# Tuning a nanobody against the protocatechuate 3,4-dioxygenase alpha chain

The starting design was a 125-residue nanobody that sat across a loop and the neighboring strands of its target, the alpha chain of protocatechuate 3,4-dioxygenase. All structures here were modeled, so every effect on binding is a prediction, not a measurement.

Target sequence: MSSIRYSRRRLLGGLGCAALALAAPTAWANLLPTPRQSLGPFYPKDLPLDSDNDLLRVEGHMQGARGIPVQLHGRILDARGEPLDHALVEIWQADANGVYLAQGGGRRDAGFQGYGAFETASSGEYLFRTIRPVPYPGRTPHIHVAVTLPGQPRFVTQCYVRGEPGNERDYLFNALKDPRERELLLADFLPGDDGELVARFDIVLGLTPADA

Starting nanobody: QVQLQESGGGLVQAGGSLRLSCTTSGFTFSIYVLSWFRQAPGEEREFVGAINSRADVTDYADSVKGRFTISRDNAKNTFYLQMNSLKTEDTAVYYCAAKTPGKRGYRDPSKYNYWGQGTQVTVSS

The two are predicted to dock like this:
């Protein structure tokens, strides 16, 4: 028998008991939770009846989005590193002109959807097609990310681009005083095999006080 | 587990009014697009109307515009179909449904993940 993972887990629904002993874990050290960030002023006010996970296209619009295409992906995990099913992942970000869907106005790229959503399955994986975020006055390039589990308040953070010079001056990024927390919000935006950039951004949900 | 249960169906005379309720369970239900569909015997399931998670955007089938109104109360996990000026052709089983905002096509019943069991509405002349 080739190598064995030593991990045989018995999973009992810890639901039925006082469970510290039961669903108790082949315990390991908890992962550092992804830090929260501000929602900001640009979460869409009128969520569309239709949206998807492909921000590069708007239904009925001939031209696709301007900008550098990116596949943004990752997993939604609990503090023990287990994938979370039925997590609603939402992203919103400025278009290539630095304009959000919620702002509107004449400079907005009508070919950029500006908001997207994805519900995870048992793997905890999510995927979006979007653009590499651009800087705009006062902010380094970033993508807003929200995660909502059944029965839980919305968790909100921001994904930043590793290596952007503006990161050193961004007030929200630098409000995180622990460099380990800042590191959790950085993603590498690297060329993929298909010519689009690929960025991995995992999110670890920890215990959430009543912050909803 | 997300669950949906319709209530409020019944027999009503043409020109009358009826209000359907759909009670849901699941706190994250407030993030879903919610819709009503209906199905007459021998026919395909037909879109009636949809409402977004914040209750500020709605859409309706042409056959019911101006007569039907969808509303939602996220604090009660319930949404409603107010049906006025009912006609015999509104006779159908009415279903509530919920669609996560990750796929397009809110008028297409195949895009909905969660369905109630249906409630009969019969409009007599």
């Amino acid at each position: 028998m080739s190598s064995i993972r030593y991990s045989r887990r018995r999973l009992l629904g810890g639901l039925g008991c006082a469970a510290l002993a039961l669903a108790a874990p082949t315990a390991w050290a908890n992962l550092l939770p992804t830090p929260r960030q501000s929602l900001g002023p640009f979460y869409p006010k009128d969520l569309p009846l239709d949206s998807d996970n492909d921000l590069l296209r708007v239904e009925g619009h001939m031209q696709g989005a301007r900008g550098i295409p990116v596949q943004l992906h990752g997993r939604i995990l609990d503090a023990r590193g287990e994938p979370l099913d039925h997590a609603l992942v939402e992203i919103w970000q400025a278009d290539a002109n630095g304009v959000y869907l919620a702002q509107g106005g004449g400079r907005r790229d009508a070919g950029f959807q500006g908001y997207g959503a994805f519900e995870t399955a048992s793997s905890g994986e999510y995927l979006f097609r979007t653009i590499r975020p651009v800087p705009y006055p006062g902010r380094t390039p970033h993508i807003h990310v929200a995660v909502t589990l059944p029965g839980q308040p919305r968790f909100v953070t921001q994904c930043y681009v590793r290596g952007e010079p503006g990161n050193e001056r961004d007030y929200l990024f630098n409000a995180l005083k622990d460099p380990r927390e800042r590191e959790l919000l950085l993603a590498d935006f690297l060329p993929g095999d298909d010519g689009e950039l690929v960025a991995r951004f995992d999110i670890v949900l920890g215990l959430t006080p009543a912050d909803a | 587990q997300v669950q949906l249960q319709e209530s409020g169906g019944g027999l009503v005379q043409a020109g009358g009014s009826l209000r359907l309720s759909c009670t849901t369970s699941g706190f994250t239900f407030s993030i879903y697009v919610l819709s009503w569909f209906r199905q007459a015997p021998g026919e395909e399931r037909e879109f009636v109307g949809a409402i977004n998670s914040r209750a500020d955007v709605t859409d309706y089938a042409d056959s019911v515009k101006g007569r039907f109104t969808i509303s939602r109360d996220n604090a009660k996990n319930t949404f409603y179909l107010q049906m006025n000026s009912l006609k015999t052709e509104d006779t159908a089983v009415y279903y509530c449904a919920a669609k996560t905002p990750g796929k397009r096509g809110y008028r297409d019943p195949s895009k909905y993940n969660y369905w109630g069991q249906g409630t009969q509405v019969t409009v007599s002349s």

Numbering is sequential along each chain, not by an antibody scheme, and residues belong to the binder unless marked as the target's.

All three binding loops (CDRs) met target Leu49, through Val33 in CDR1, Asn52 and Val57 in CDR2, and Tyr106 in CDR3. CDR3 also paired Arg104 with acidic target side chains and reached the strands, where Thr100 hydrogen-bonded to target Glu119 and Pro101 rested on target Leu88 and Ala117. Each variant was built from the best design so far, called the working design.

## 1. Gly105Ser

Gly105 in CDR3 hydrogen-bonded through its backbone to target Asp50. Compared with the working design, the binder carrying Gly105Ser showed a loss of predicted affinity. It could not be placed reliably on the target. Glycine allows backbone angles that other residues resist, and the loop may have needed them here.

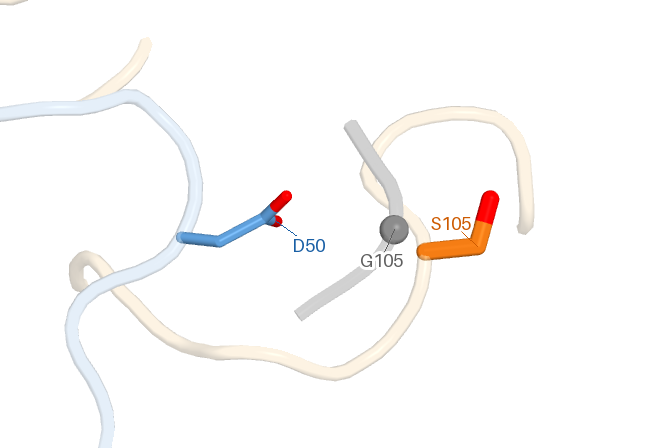
Gly105Ser beside target Asp50, with the old side chain in gray, the new one in orange and the target in blue. Throughout, dashed lines are the polar contacts of just the one model drawn; the discussion ignores those that don't recur across predictions.

## 2. Gly102Phe

Gly102, also in CDR3, only grazed target Ser51, Asp52 and Ala117. The Gly102Phe variant was predicted to bind worse and was dropped. Its position on the target was uncertain. Light contact need not mean spare room, and the ring probably did not fit between the target's loop and strand.

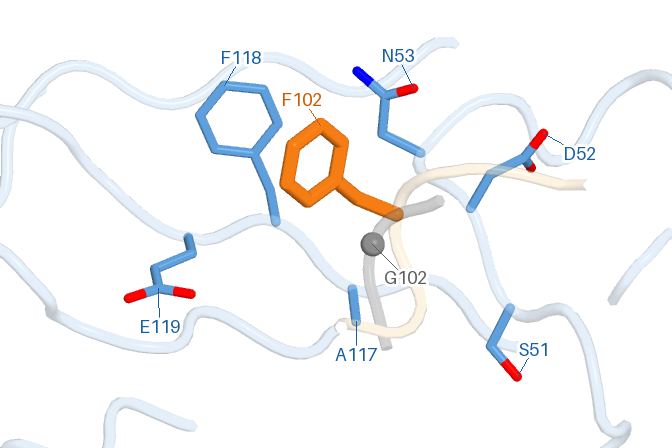
Gly102Phe among target residues including Ser51, Asp52 and Ala117.

## 3. Val57Trp

Val57 in CDR2 lay against target Leu49. Given Val57Trp, the variant was expected to fall short of the working design in binding. No dependable arrangement of the complex emerged. Tryptophan offers more nonpolar surface, but its bulk may have crowded the other residues around that leucine.

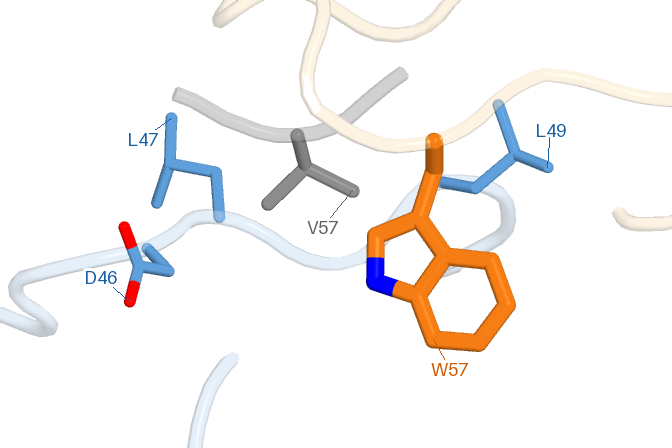
Val57Trp with target Asp46, Leu47 and Leu49.

## 4. Pro101Asn

Pro101 rested on target Leu88 and Ala117, and its backbone hydrogen-bonded to target Ser51. Relative to the working design, Pro101Asn made the modeled interaction weaker. The asparagine's contacts could not be established. A flexible, polar residue was probably a poor substitute for a ring that stiffened CDR3 and covered a nonpolar patch.

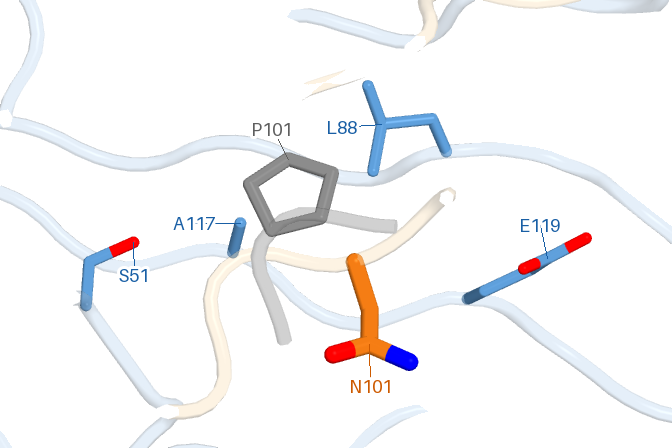
Pro101Asn laid onto the earlier design's pose, with target Ser51, Leu88, Ala117 and Glu119.

## 5. Gly105Lys

Here Gly105Lys was examined, placing a positive charge where the glycine backbone had bonded to target Asp50. Predicted binding was diminished, and the variant had no well-defined placement. Since both serine and lysine fared worse, glycine's small size or flexibility seemed to matter more than a complementary charge.

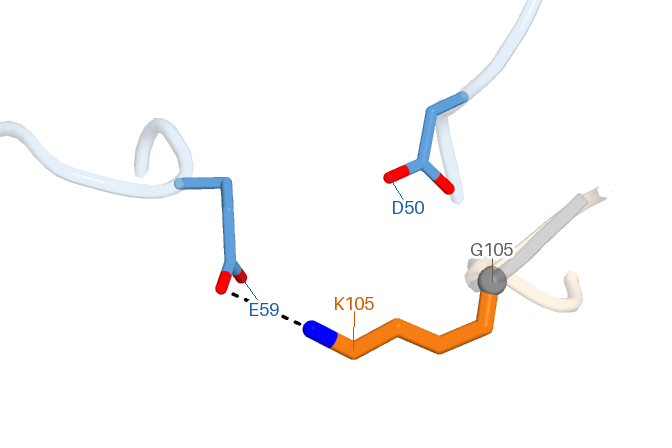
Gly105Lys with target Asp50 and Glu59.

## 6. Asn52Asp and Thr58Arg

In CDR2, Asn52 hydrogen-bonded to the backbone of target Leu47 and leaned on target Leu49, which Thr58 only brushed. Carrying Asn52Asp and Thr58Arg, the binder was impaired in predicted binding relative to the working design. How it docked was unclear. Aspartate lacks asparagine's hydrogen-bond donor, a possible cause, but neither change was tested alone.

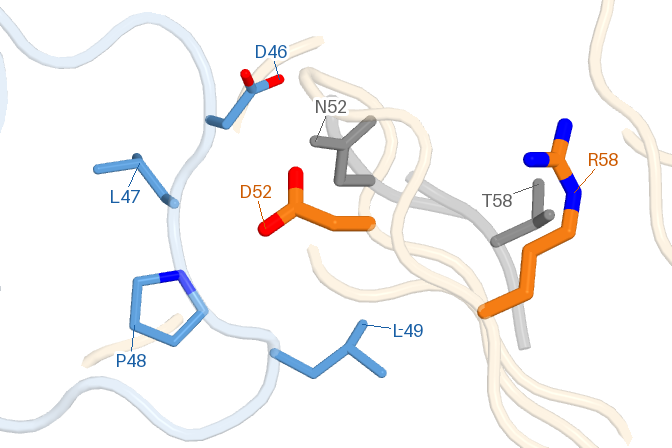
Asn52Asp and Thr58Arg with target Asp46, Leu47, Pro48 and Leu49.

## 7. Ser53Asp

Ser53 in CDR2 made only glancing contact with target Leu47. Compared with the working design, the binder carrying Ser53Asp showed essentially no change in computed affinity, so serine was retained. The aspartate touched the same leucine just as lightly, suggesting that this position was too peripheral for the charge to matter.

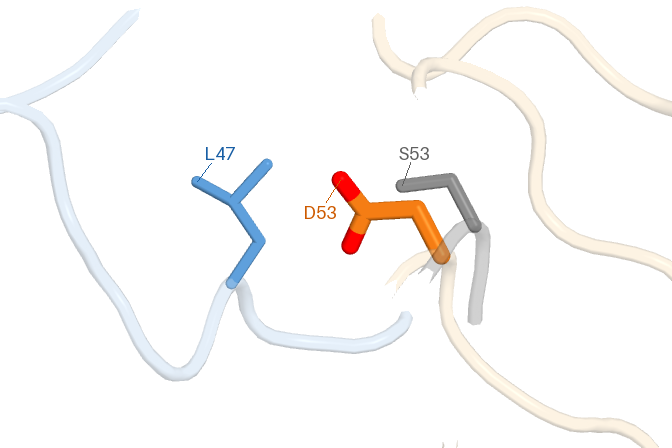
Ser53Asp with target Leu47.

## 8. Asp59Lys

Asp59 in CDR2 scarcely reached target Leu49. The Asp59Lys variant bound worse in the prediction and was set aside. It yielded no trustworthy complex, and the slight original contact did not explain the loss.

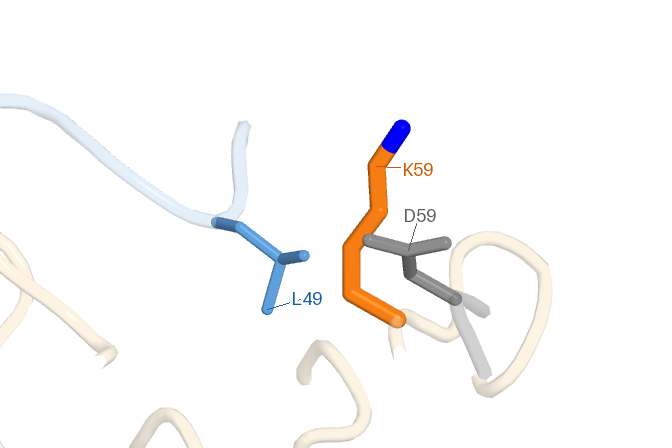
Asp59Lys with target Leu49.

## 9. Tyr106Lys

Tyr106 packed against target Leu49 and Asp50 and hydrogen-bonded to the latter through its own backbone. Given Tyr106Lys, the variant was expected to bind less well than the working design. The lysine's partners remained uncertain. Although it could in principle attract the aspartate, its slender chain probably could not replace the ring's broad packing surface.

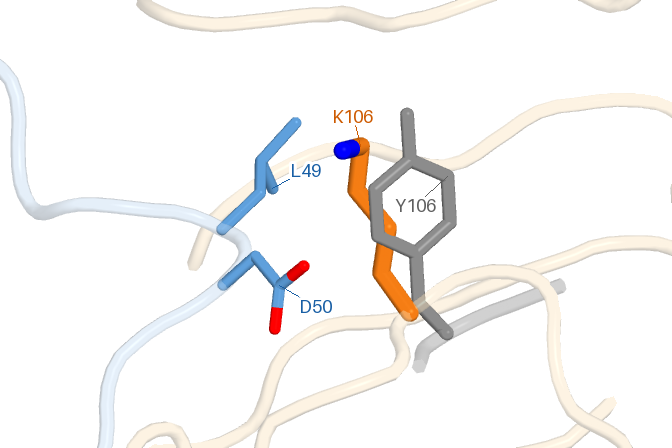
Tyr106Lys with target Leu49 and Asp50.

## 10. Thr28Ile

Thr28 in CDR1 sat against target Thr148. Relative to the working design, Thr28Ile made the predicted interaction stronger, and it was carried forward.

Ile28 itself had no consistent contact with the target. In CDR2, however, Arg54 gained a hydrogen bond to target Tyr43, Ala55 settled against target Asp46, and Asp56 no longer lay close to that like-charged residue. The benefit may therefore have come indirectly, from a shift in how the nanobody sat.

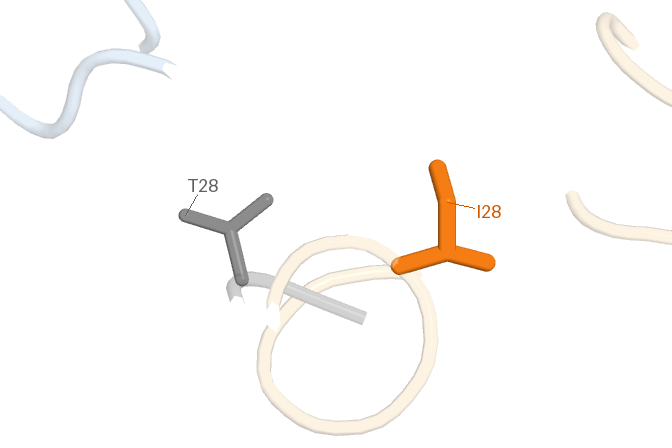
Thr28Ile, with the old binder laid onto the new pose and no target residue near enough to draw.

## 11. Ala50Lys

Here Ala50Lys was examined, at a CDR2 position where alanine's methyl group met target Leu49. Predicted binding was greatly diminished relative to the working design, which now contained Ile28. No convincing complex formed, probably because a long, charged side chain had entered a snug nonpolar site.

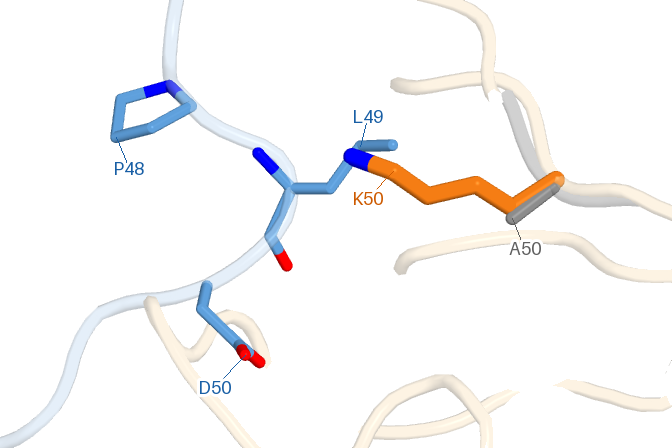
Ala50Lys laid onto the earlier design's pose, with target Pro48, Leu49 and Asp50.

## 12. Ala50Phe and Ala55Asn

Ala50 touched target Leu49, and Ala55 touched target Asp46. Carrying Ala50Phe and Ala55Asn, the binder was severely impaired in computed binding, and its orientation was left in doubt. A size limit at position 50 would account for both this result and the one with lysine, although Asn55 may have contributed.

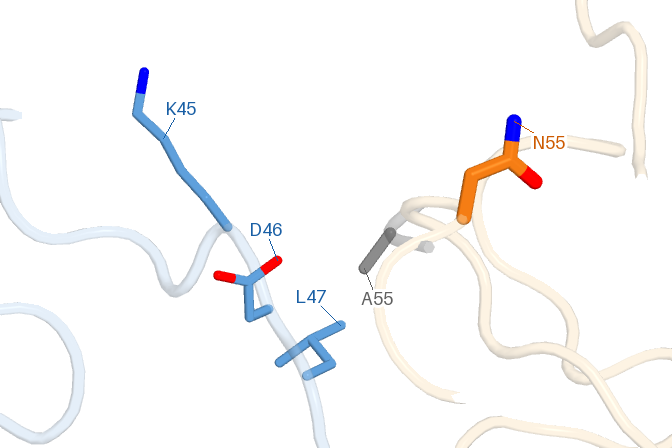
Ala55Asn in the variant laid onto the earlier design's pose, with target Lys45, Asp46 and Leu47.

## 13. Tyr106Asn

Tyr106 still covered target Leu49 and Asp50. Compared with the working design, the binder carrying Tyr106Asn showed a large loss of predicted affinity. No contacts could be assigned with confidence. Neither lysine nor asparagine had made up for tyrosine, which suggested that the aromatic ring was the useful feature.

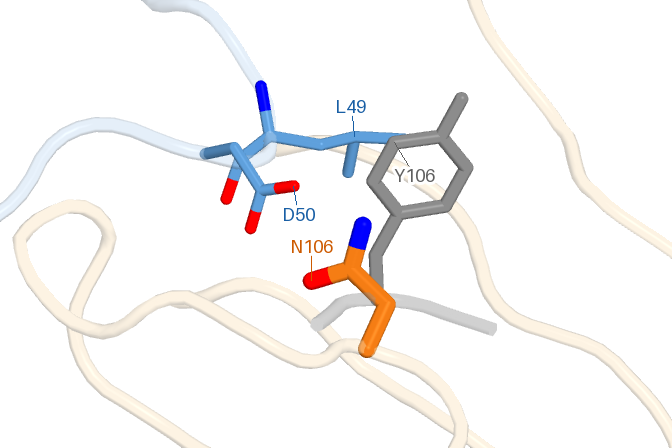
Tyr106Asn with target Leu49 and Asp50.

## 14. Arg104His

Arg104 lay along target Asp50 and Ser51, formed salt bridges with target Asp52 and Glu59, and hydrogen-bonded to target Gln113. The Arg104His variant was predicted to bind far worse and was discarded. It found no reliable seat on the target. Histidine is shorter and mostly uncharged at neutral pH, so it probably could not span these acidic groups.

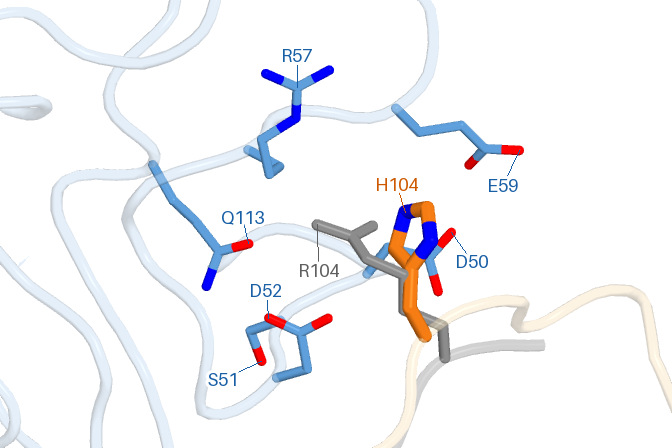
Arg104His among target residues including Asp50, Asp52, Glu59 and Gln113.

## 15. Ala55Ser

Ala55 rested against target Asp46. Given Ala55Ser, the variant was expected to surpass the working design in binding, and Ser55 was carried forward alongside Ile28.

The serine only skimmed target Lys45, Asp46 and Leu47. Elsewhere, Tyr32 gained packing against target Ser51 and Tyr115, as did Thr100 against target Glu119. In exchange, Ile31 lost its packing with target Leu88, Asn52 its hydrogen bond to the backbone of target Leu47, and Pro101 its backbone bond to target Ser51. A small hydroxyl group plausibly suited this polar edge, but no single contact explained the gain.

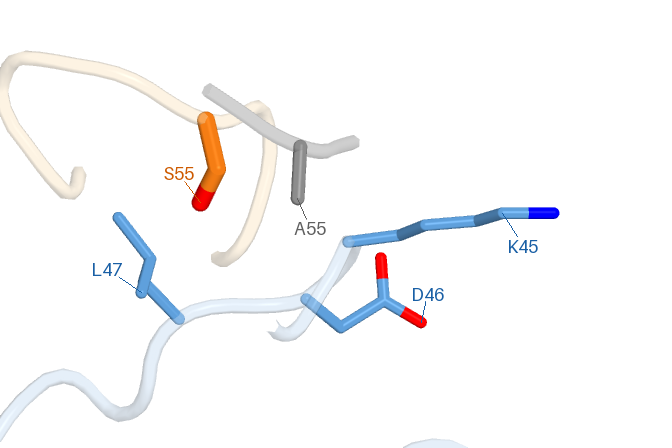
Ala55Ser with target Lys45, Asp46 and Leu47.

## 16. Val33Ala and Pro101Phe

Val33 pressed on target Leu49, while Pro101 lay over target Leu88, Ala117 and Phe118. Relative to the working design, Val33Ala with Pro101Phe made the modeled interaction much weaker. The bound arrangement was unresolved. Alanine may have left a gap beside target Leu49, and removing proline may have disturbed CDR3, as suspected with asparagine. The two effects could not be separated.

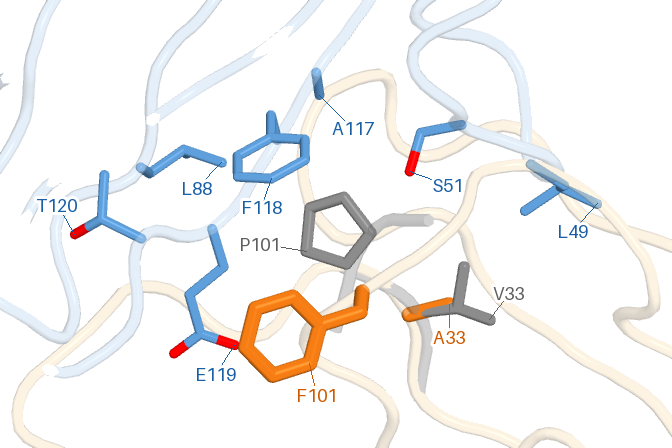
Val33Ala and Pro101Phe laid onto the earlier design's pose, with target residues including Leu49, Leu88, Ala117 and Phe118.

## 17. Phe29Pro and Val57Thr

Here Phe29Pro and Val57Thr were examined together. Phe29 in CDR1 had only brushed target Leu88, whereas Val57 lay against target Asp46 and Leu49. Predicted binding was enhanced, and both changes entered the working design.

Pro29 lightly touched target His86 and Pro150. Thr57 kept the packing with target Leu49 and added a hydrogen bond to the backbone of target Leu47. Ser55 now also rested on target Leu47, and Ser30 on target Glu119. Unlike tryptophan, threonine preserves valine's size while adding a hydroxyl, which may have helped, but the credit belonged to the pair.

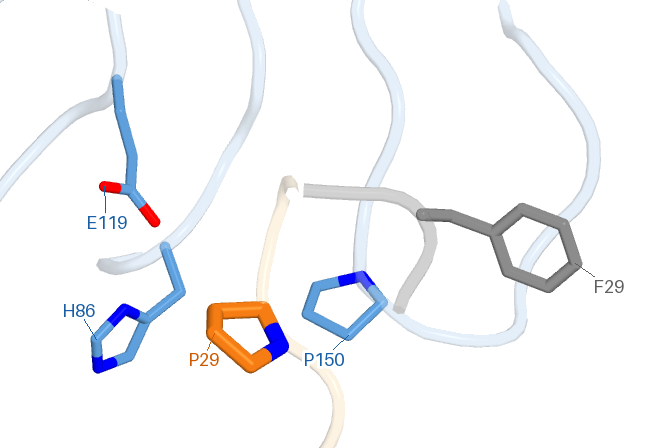
Phe29Pro with target His86, Glu119 and Pro150, the old binder laid onto the new pose.

## 18. Pro29Ser

Pro29 had only marginal contact with target His86 and Pro150. Carrying Pro29Ser, the binder was about unchanged in predicted binding, and the working design kept proline. Ser29 lay against target Thr148, while Tyr32 gained contact with target Ala117 and Arg54 with target Leu88. Proline's rigidity was apparently not essential here.

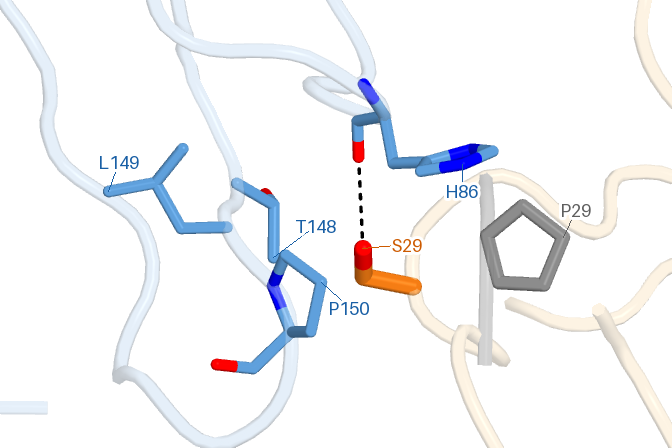
Pro29Ser with target His86, Thr148, Leu149 and Pro150, the old binder laid onto the new pose.

## The resulting design and the target's preferences

The best design overall was variant 17, carrying Thr28Ile, Phe29Pro, Ala55Ser and Val57Thr. It was predicted to bind far better than the starting nanobody, although its interface was modeled with only moderate confidence.

Final sequence: QVQLQESGGGLVQAGGSLRLSCTTSGFIPSIYVLSWFRQAPGEEREFVGAINSRSDTTDYADSVKGRFTISRDNAKNTFYLQMNSLKTEDTAVYYCAAKTPGKRGYRDPSKYNYWGQGTQVTVSS

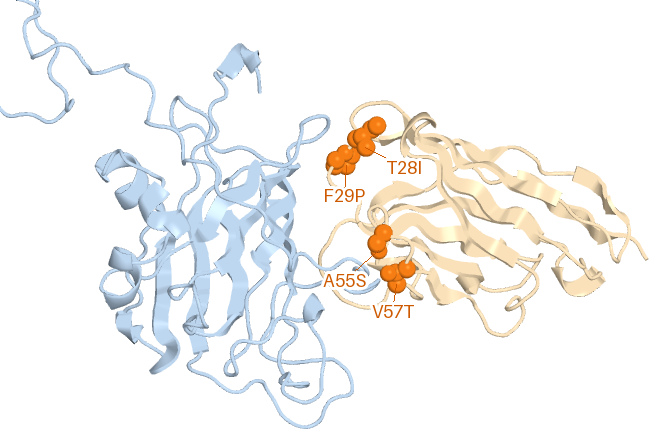
The whole final complex, with the target in pale blue, the binder in pale orange and the side chains that differ from the start as orange spheres.

The predictions favored a close fit around target Leu49, supplied by Val33, a small Ala50, a compact Thr57 and the aromatic rings of Tyr32 and Tyr106. Beside this nonpolar center, they favored uncharged polar side chains able to bond to the target's backbone: Ser55 and Thr57 at target Leu47, and Tyr32 and Asn52 at target Pro48.

In CDR3, they favored a long, positive Arg104 between target Asp52 and Glu59, Pro101 over target Leu88 and Ala117, and glycines at 102 and 105, whose backbones bonded to target Ser51 and Asp50, respectively. Thr100 held its hydrogen bond to target Glu119 but was never varied.

Room for change lay mostly at the margins, at positions 28, 29, 53 and 55. The predictions argued against bulky residues at 50 and 57, replacing the proline or glycines in CDR3, shortening Arg104, or removing the ring of Tyr106. They also gave no support to adding positive charge simply because the target loop was acidic, since lysine lowered predicted binding at positions 50, 59, 105 and 106.